# Mutating a minibinder against an Acidobacteriota transposase domain

The surface this binder covers is largely helical: a strip rich in leucine, edged with acidic side chains, and a neighboring patch where a second helix runs into a loop. It belongs to a transposase IS116/IS110/IS902 C-terminal domain-containing protein from an Acidobacteriota bacterium.

Target sequence: MTLEHLQILEQQIAQLDQELATLLHPHQDAVERLAEVPGFAVDSAQQIIAEVGPAAATFPSEKCLSSWVGACPGEEESAGVNYSHRSPKGNRHMRRLLNQTANAAVKAKGSIFEIIYRRCVPRLGHNQAIGVIAHRQCRLIWLILHQGTRYEERGPAVTKRSRYQRTWRMIRQLRNLGYRIELPNPQASQAQA

Starting 63-residue minibinder: MSNEEILYTVARYLVRRGIPVDAGANFIADYLMRRLGMSEEEIRRRLRRLYERVKAEEERRRR

This is the structural model for those sequences.
Amino acid sequence: MTLEHLQILEQQIAQLDQELATLLHPHQDAVERLAEVPGFAVDSAQQIIAEVGPAAATFPSEKCLSSWVGACPGEEESAGVNYSHRSPKGNRHMRRLLNQTANAAVKAKGSIFEIIYRRCVPRLGHNQAIGVIAHRQCRLIWLILHQGTRYEERGPAVTKRSRYQRTWRMIRQLRNLGYRIELPNPQASQAQA
Amino acid sequence: MSNEEILYTVARYLVRRGIPVDAGANFIADYLMRRLGMSEEEIRRRLRRLYERVKAEEERRRR
């Protein structure tokens, strides 16, 4: 009886472990997709999933999520609605977490968050600029978890567009001064006299 | 397996894989509700307590 009982329990535990592996496979996928966002890592991705759920299903829009977190300036009344299944402190925990991840995101060289931060800081100061980044990270959380999208880094494209626009302005200024500029490509136009 | 044995096994599984209890529960709560006949609130409450206990036990074994 004792040996046969232990063998039955071992089989039941092994079956449960296999079922858990199947049910939790999407957890790893969600963690990996979130961790692609600059400023997020495995630990922060897991904390996000703990607070908002695997698909952010209780939030009908990214605006609802960001309002609940309080990542929008001056939005406090939405924070009274508890969308979390965990605790009343869930939105406060998310605010603290996103402040940390936004500060990390702006240090990611070439990222869209670094670019946005640099544009915002002269007008808004550091704290408000980080709030802008945190708000954008909230939107990405909802899009990645609720709509199943993947993070797309747009920093290189914005940098390339800014260089093109700056080059075009410089060419126009030189032409207004009487110079003749030939444009086989942007590097050749910069070399022209 | 009793309900307590199931919940303990789940908590141990999550601790050993470094999955936070509420993140894990977000994927498995519906399964546990069906298997155990418990509400989601009760499942989460019991898992949180067991998770902390198992986490402490696992830390002692590593030392």

However plausible they look, the structures and binding effects here are computed, not measured. Each mutant changes the binder and is compared with the baseline, the best design so far.

## 1. I6L and F27N

Q: Binder I6 grazes target L16, while F27 rests against target L24, P26, H27, I49 and P54. What do I6L and F27N do?

A: Computed binding goes down. The new leucine still only grazes, and N27 keeps just target L24. A small polar amide probably cannot fill the ring's place.

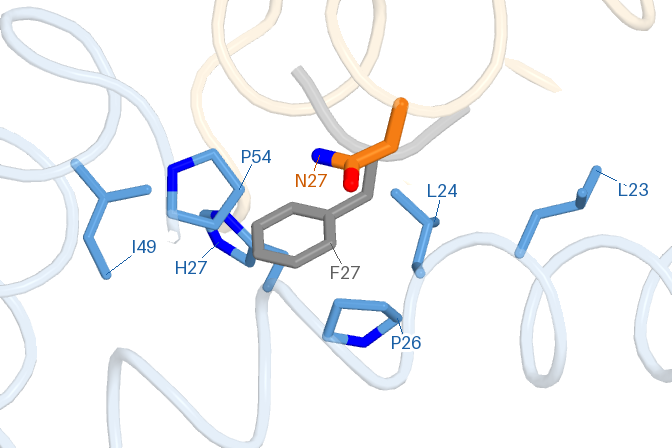
F27N near target L24, P26, H27, I49 and P54, with the old side chain gray, the new one orange and target residues blue. Each close-up shows one of several predicted models, with close polar atoms joined by dashes; a bond that most other predictions lack is treated as absent in the text.

## 2. I28H and E40Q

Q: Binder I28 packs against target L20, L23 and L24, and E40 has no stable contact. How does I28H with E40Q fare?

A: Predicted affinity falls sharply, and the model cannot place the binder reliably. Polar histidine among leucines is the likelier cause, though neither mutation is tested alone.

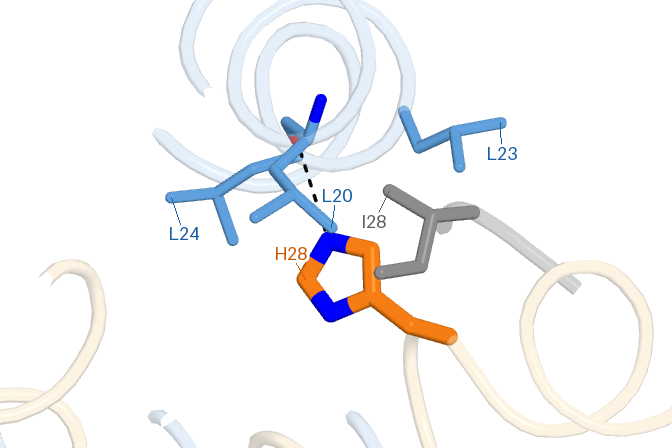
I28H with target L20, L23 and L24.

## 3. D22E and N26H

Q: Binder D22 touches target A50. N26 hydrogen-bonds to the backbone of target I49 and A50 and lies against G53 and P54. What follows from D22E and N26H?

A: The pair is predicted to be beneficial and becomes the baseline. E22 still touches target A50, and H26 keeps the A50 bond and loop contacts but loses the I49 bond. A ring may cover the loop better, but the contacts offer no clear explanation.

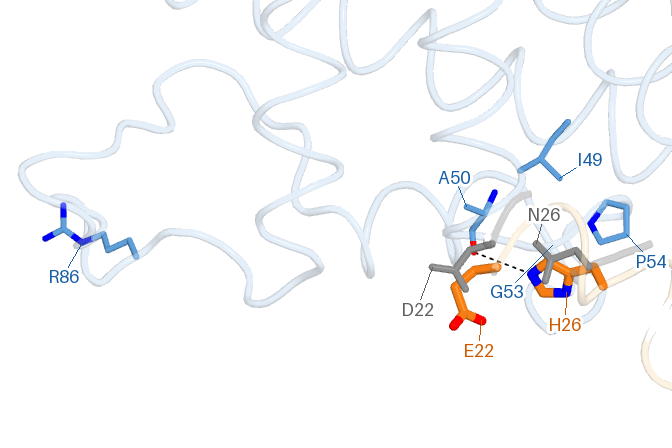
N26H and D22E with target I49, A50, G53, P54 and R86.

## 4. Y13H and I19L

Q: Binder Y13 covers target D17, L20 and L24 and hydrogen-bonds to the A21 backbone, while I19 touches target H27. What about Y13H with I19L?

A: Computed binding goes down steeply. H13 bonds to target D17 but loses L24 and the backbone bond; L19 reaches target L24, H27 and Q28. The smaller, more polar ring may cover the leucines poorly, or leucine may fit the binder's loop badly.

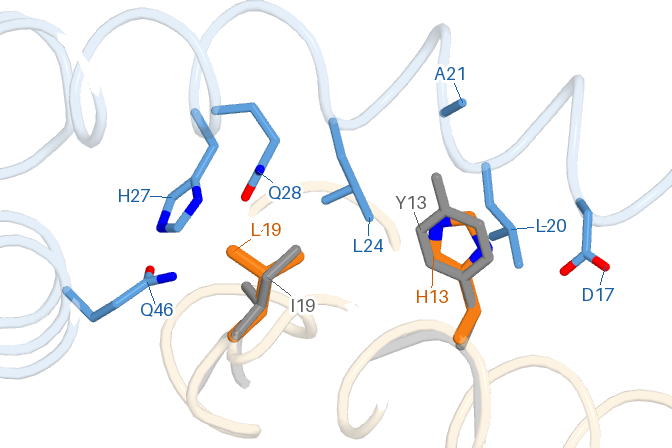
Y13H and I19L with target D17, L20, A21, L24, H27, Q28 and Q46.

## 5. Y31H and R35D

Q: Binder Y31 lies on target L16 and L23 and hydrogen-bonds to target E19, which also forms a salt bridge with binder R35. What happens with Y31H and R35D?

A: They are predicted to be strongly deleterious, and no trustworthy pose emerges. Aspartate would put a negative charge beside target E19, while histidine may be too short to replace tyrosine.

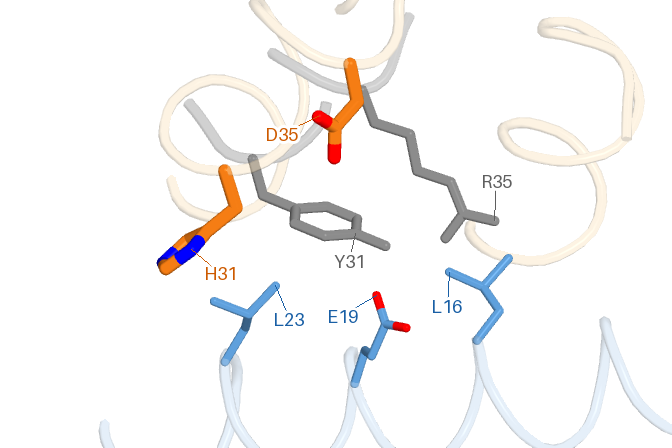
Y31H and R35D, laid onto the earlier design's pose, with target L16, E19 and L23.

## 6. T9I and I19A

Q: Binder T9 sits against target L16, and I19 against target H27. Where do T9I and I19A lead?

A: To a large fall in predicted affinity. I9 adds contact with target I13, but binder M1 loses it, and A19 only skims target H27 and Q46. Alanine probably leaves too little side chain there.

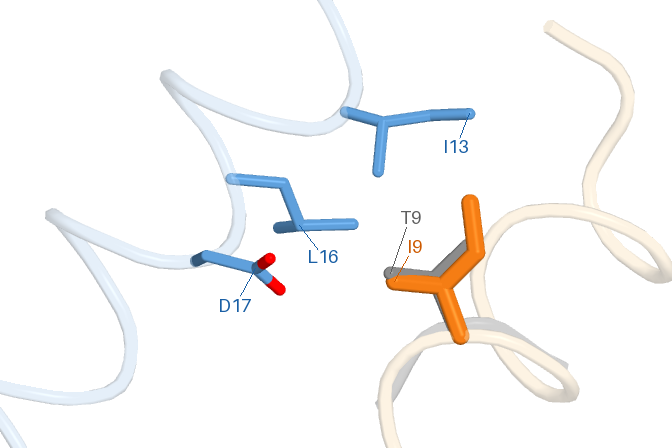
T9I with target I13, L16 and D17.

## 7. Y13F and P20L

Q: Binder Y13 spans target D17 to L24, with a hydrogen bond to the A21 backbone, and binder P20 touches target Q46. What is the effect of Y13F and P20L?

A: Predicted affinity rises, and both join the baseline. F13 keeps the packing without the bond. Binder L20 packs against target Q46 and Q47 and gains a backbone hydrogen bond to Q46, plausibly because leucine has the backbone NH that proline lacks. Binder H26 also regains its bond to target I49.

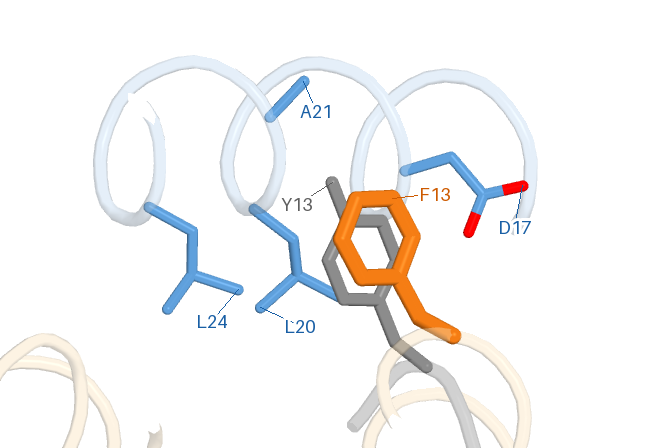
Y13F with target D17, L20, A21 and L24.

## 8. G18Y and F27I

Q: The backbone of binder G18 hydrogen-bonds to target Q46, and F27 contacts target L24, P26, H27 and P54. How do G18Y and F27I compare?

A: They are predicted to diminish binding greatly. Y18 keeps the bond, but I27 no longer reaches target P26. Isoleucine may lack the ring's breadth, and replacing glycine could strain the binder's loop.

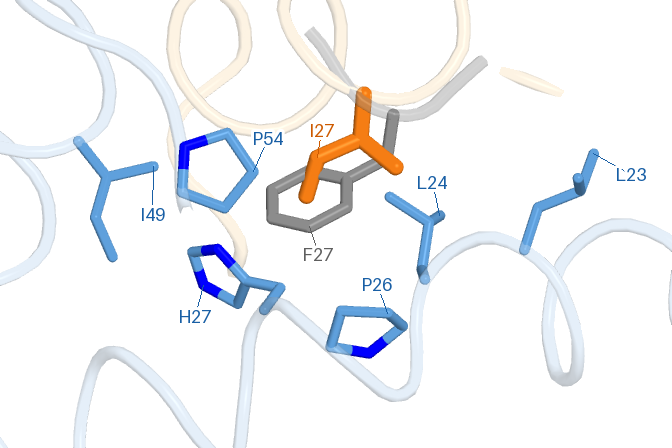
F27I with target L23, L24, P26, H27, I49 and P54.

## 9. H26F and F27D

Q: Binder H26 hydrogen-bonds to the backbone of target I49 and A50, and F27 nestles between target L24 and P54. What comes of H26F and F27D?

A: Computed binding goes far down. F26 still packs but cannot make those bonds, and D27 retains only target L24. A charge in this largely nonpolar spot is probably costly too.

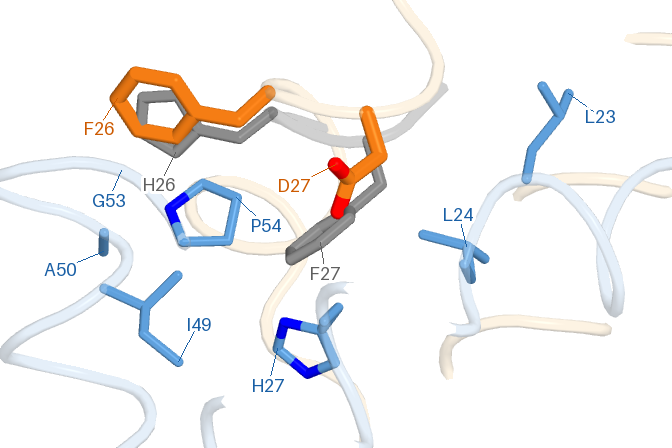
H26F and F27D with target L23, L24, H27, I49, A50, G53 and P54.

## 10. G18F and I19Y

Q: Binder G18 bonds through its backbone to target Q46, and I19 leans on target L24 and H27. What do G18F and I19Y bring?

A: A steep fall in predicted affinity, with no dependable pose. Adjacent aromatic rings may crowd or reshape this loop.

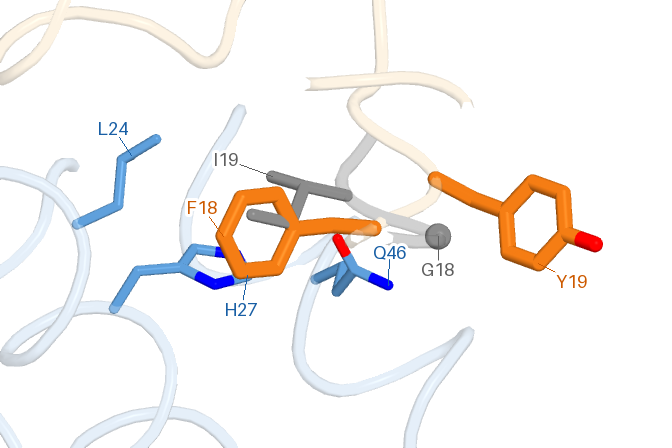
G18F and I19Y, laid onto the earlier design's pose, with target L24, H27 and Q46.

## 11. L20I and A23P

Q: Binder L20 engages target Q46 and Q47, and A23 tucks against target Q46, I49 and A50. How does L20I with A23P fare?

A: This mutant is predicted to be highly deleterious. I20 merely brushes target D43, P23 makes no lasting contact, and binder H26 loses its bonds to the target backbone. Proline may distort the start of the binder's second helix, though isoleucine could contribute.

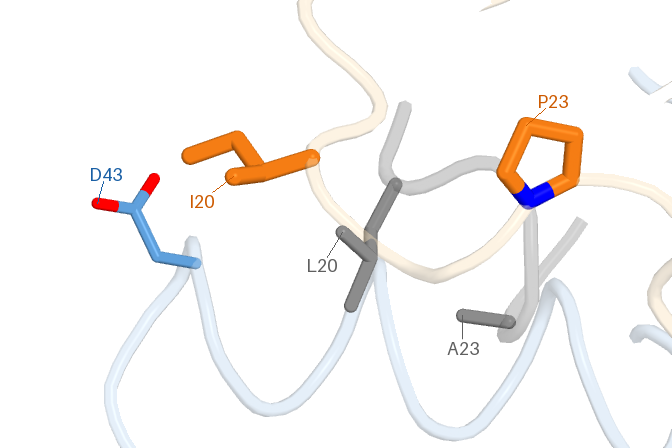
L20I and A23P near target D43, with the old binder laid onto the new pose.

## 12. I19F and G24R

Q: Binder I19 packs against target L24 and H27, which binder G24 only skims. What happens with I19F and G24R?

A: Predicted affinity falls a long way. F19 keeps the same partners, R24 finds no stable one, and binder A23 leaves target Q46, I49 and A50 for H27. The added bulk seems to displace the helix.

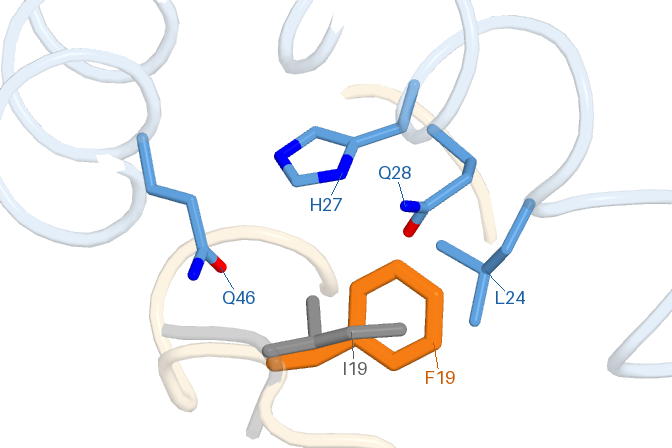
I19F with target L24, H27, Q28 and Q46.

## 13. F13Y and A23L

Q: Binder F13 covers target D17, L20, A21 and L24, and A23 meets target Q46, I49 and A50. What about F13Y with A23L?

A: Computed binding goes down markedly. Y13 restores the bond to target A21 and binder L23 adds target H27, but binder H26 loses its bonds to the target backbone. Since earlier baselines carry tyrosine, suspicion falls on leucine wedging the surfaces apart.

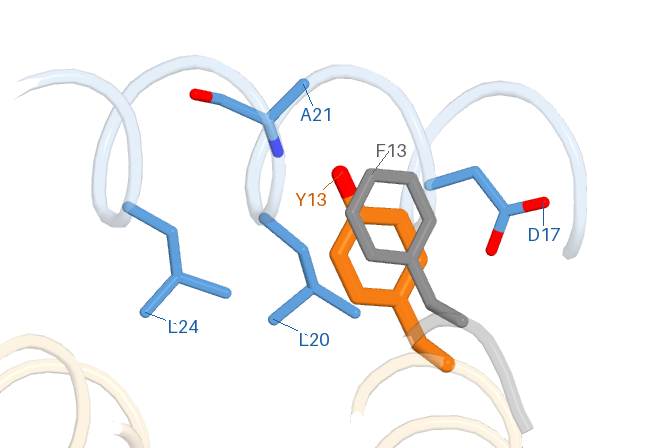
F13Y with target D17, L20, A21 and L24.

## 14. V10I and L20P

Q: Binder V10 touches target L20, while the binder's own L20 contacts target Q46 and Q47. What follows from V10I and L20P?

A: The pair is predicted to diminish binding substantially. I10 keeps its partner, but P20 loses target Q47 and the backbone bond to Q46. This suggests that leucine matters in mutant 7, although V10I clouds the comparison.

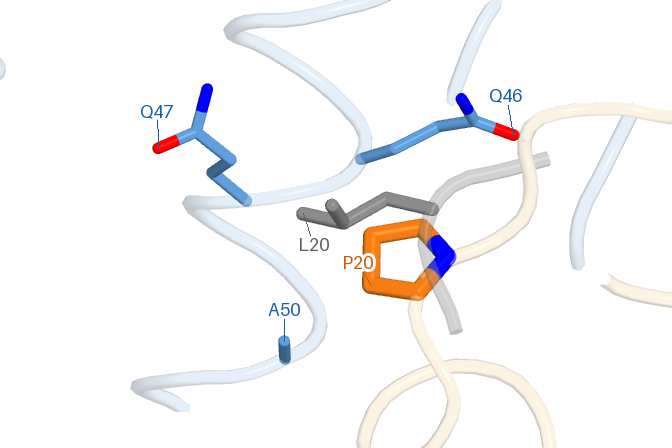
L20P with target Q46, Q47 and A50.

## 15. E22M and G24W

Q: Binder E22 grazes target A50, and G24 grazes target L24 and H27. What do E22M and G24W do?

A: Predicted affinity falls. Neither new side chain settles on the target, and binder A23 loses target Q46, I49 and A50. The same loss accompanies G24R, hinting that position 24 has little room.

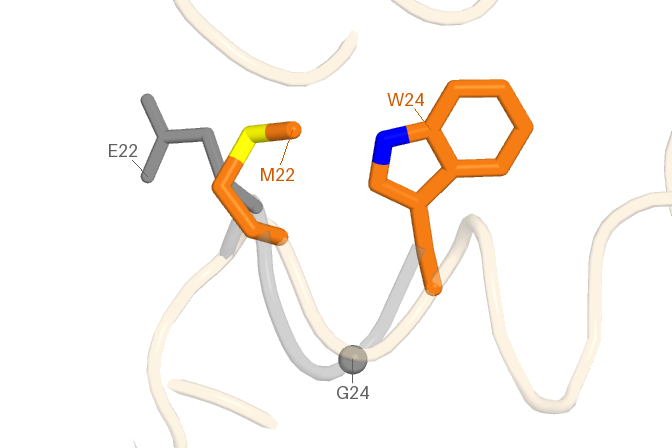
G24W and E22M, with the old binder laid onto the new pose and no target residue close enough to draw.

## 16. I6K and I19L

Q: Binder I6 brushes target L16, and I19 rests on target L24 and H27. How do I6K and I19L fare?

A: Computed binding goes down heavily. K6 packs against target L16, while L19 only skims target L24, H27 and Q46. I19L also appears in mutant 4, so isoleucine's shape may matter, but lysine's charge beside a leucine could hurt too.

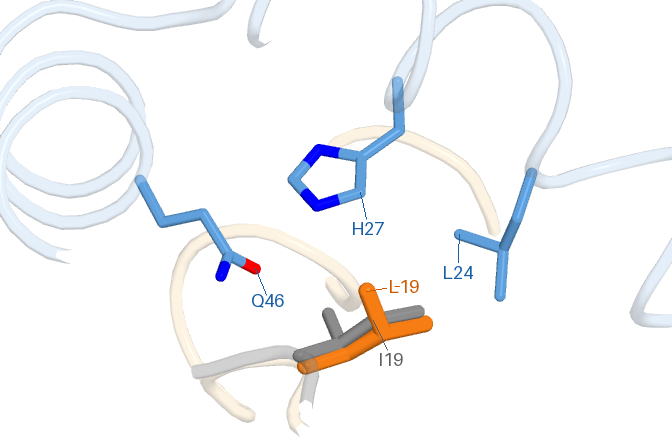
I19L with target L24, H27 and Q46.

## What this target wants

The best design is mutant 7, carrying Y13F, P20L, D22E and N26H. Its predicted affinity is far above the starting design's, and its interface is modelled with confidence.

Final sequence: MSNEEILYTVARFLVRRGILVEAGAHFIADYLMRRLGMSEEEIRRRLRRLYERVKAEEERRRR

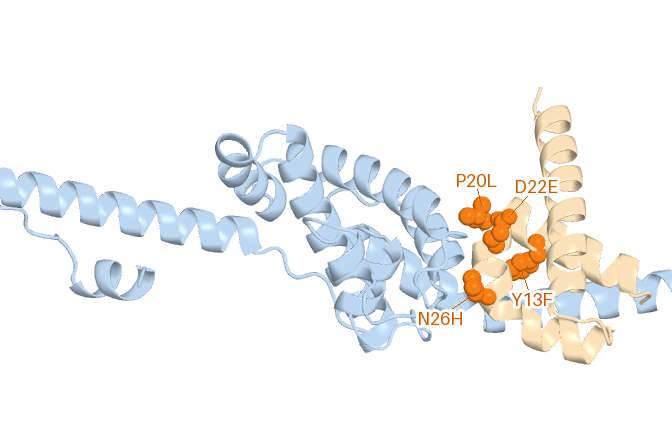
The final complex, with the target pale blue, the binder pale orange and side chains that differ from the start as orange spheres.

Because the mutations come in pairs, preferences at single positions are inferences. The predictions favor nonpolar cover for the target's leucine strip, from binder F13, I19 and I28, with the broad ring of F27 reaching from target L24 to P54. They favor binder Y31 and a positive R35 beside target E19.

Around target Q46 to A50, they favor hydrogen bonds and a close fit: binder G18 and L20 offering their backbones, histidine at 26, and small residues at 23 and 24. They argue against polar replacements at binder positions 27 and 28, negative charge at 35, proline at 20 or 23, and extra bulk at 18, 19, 23 or 24.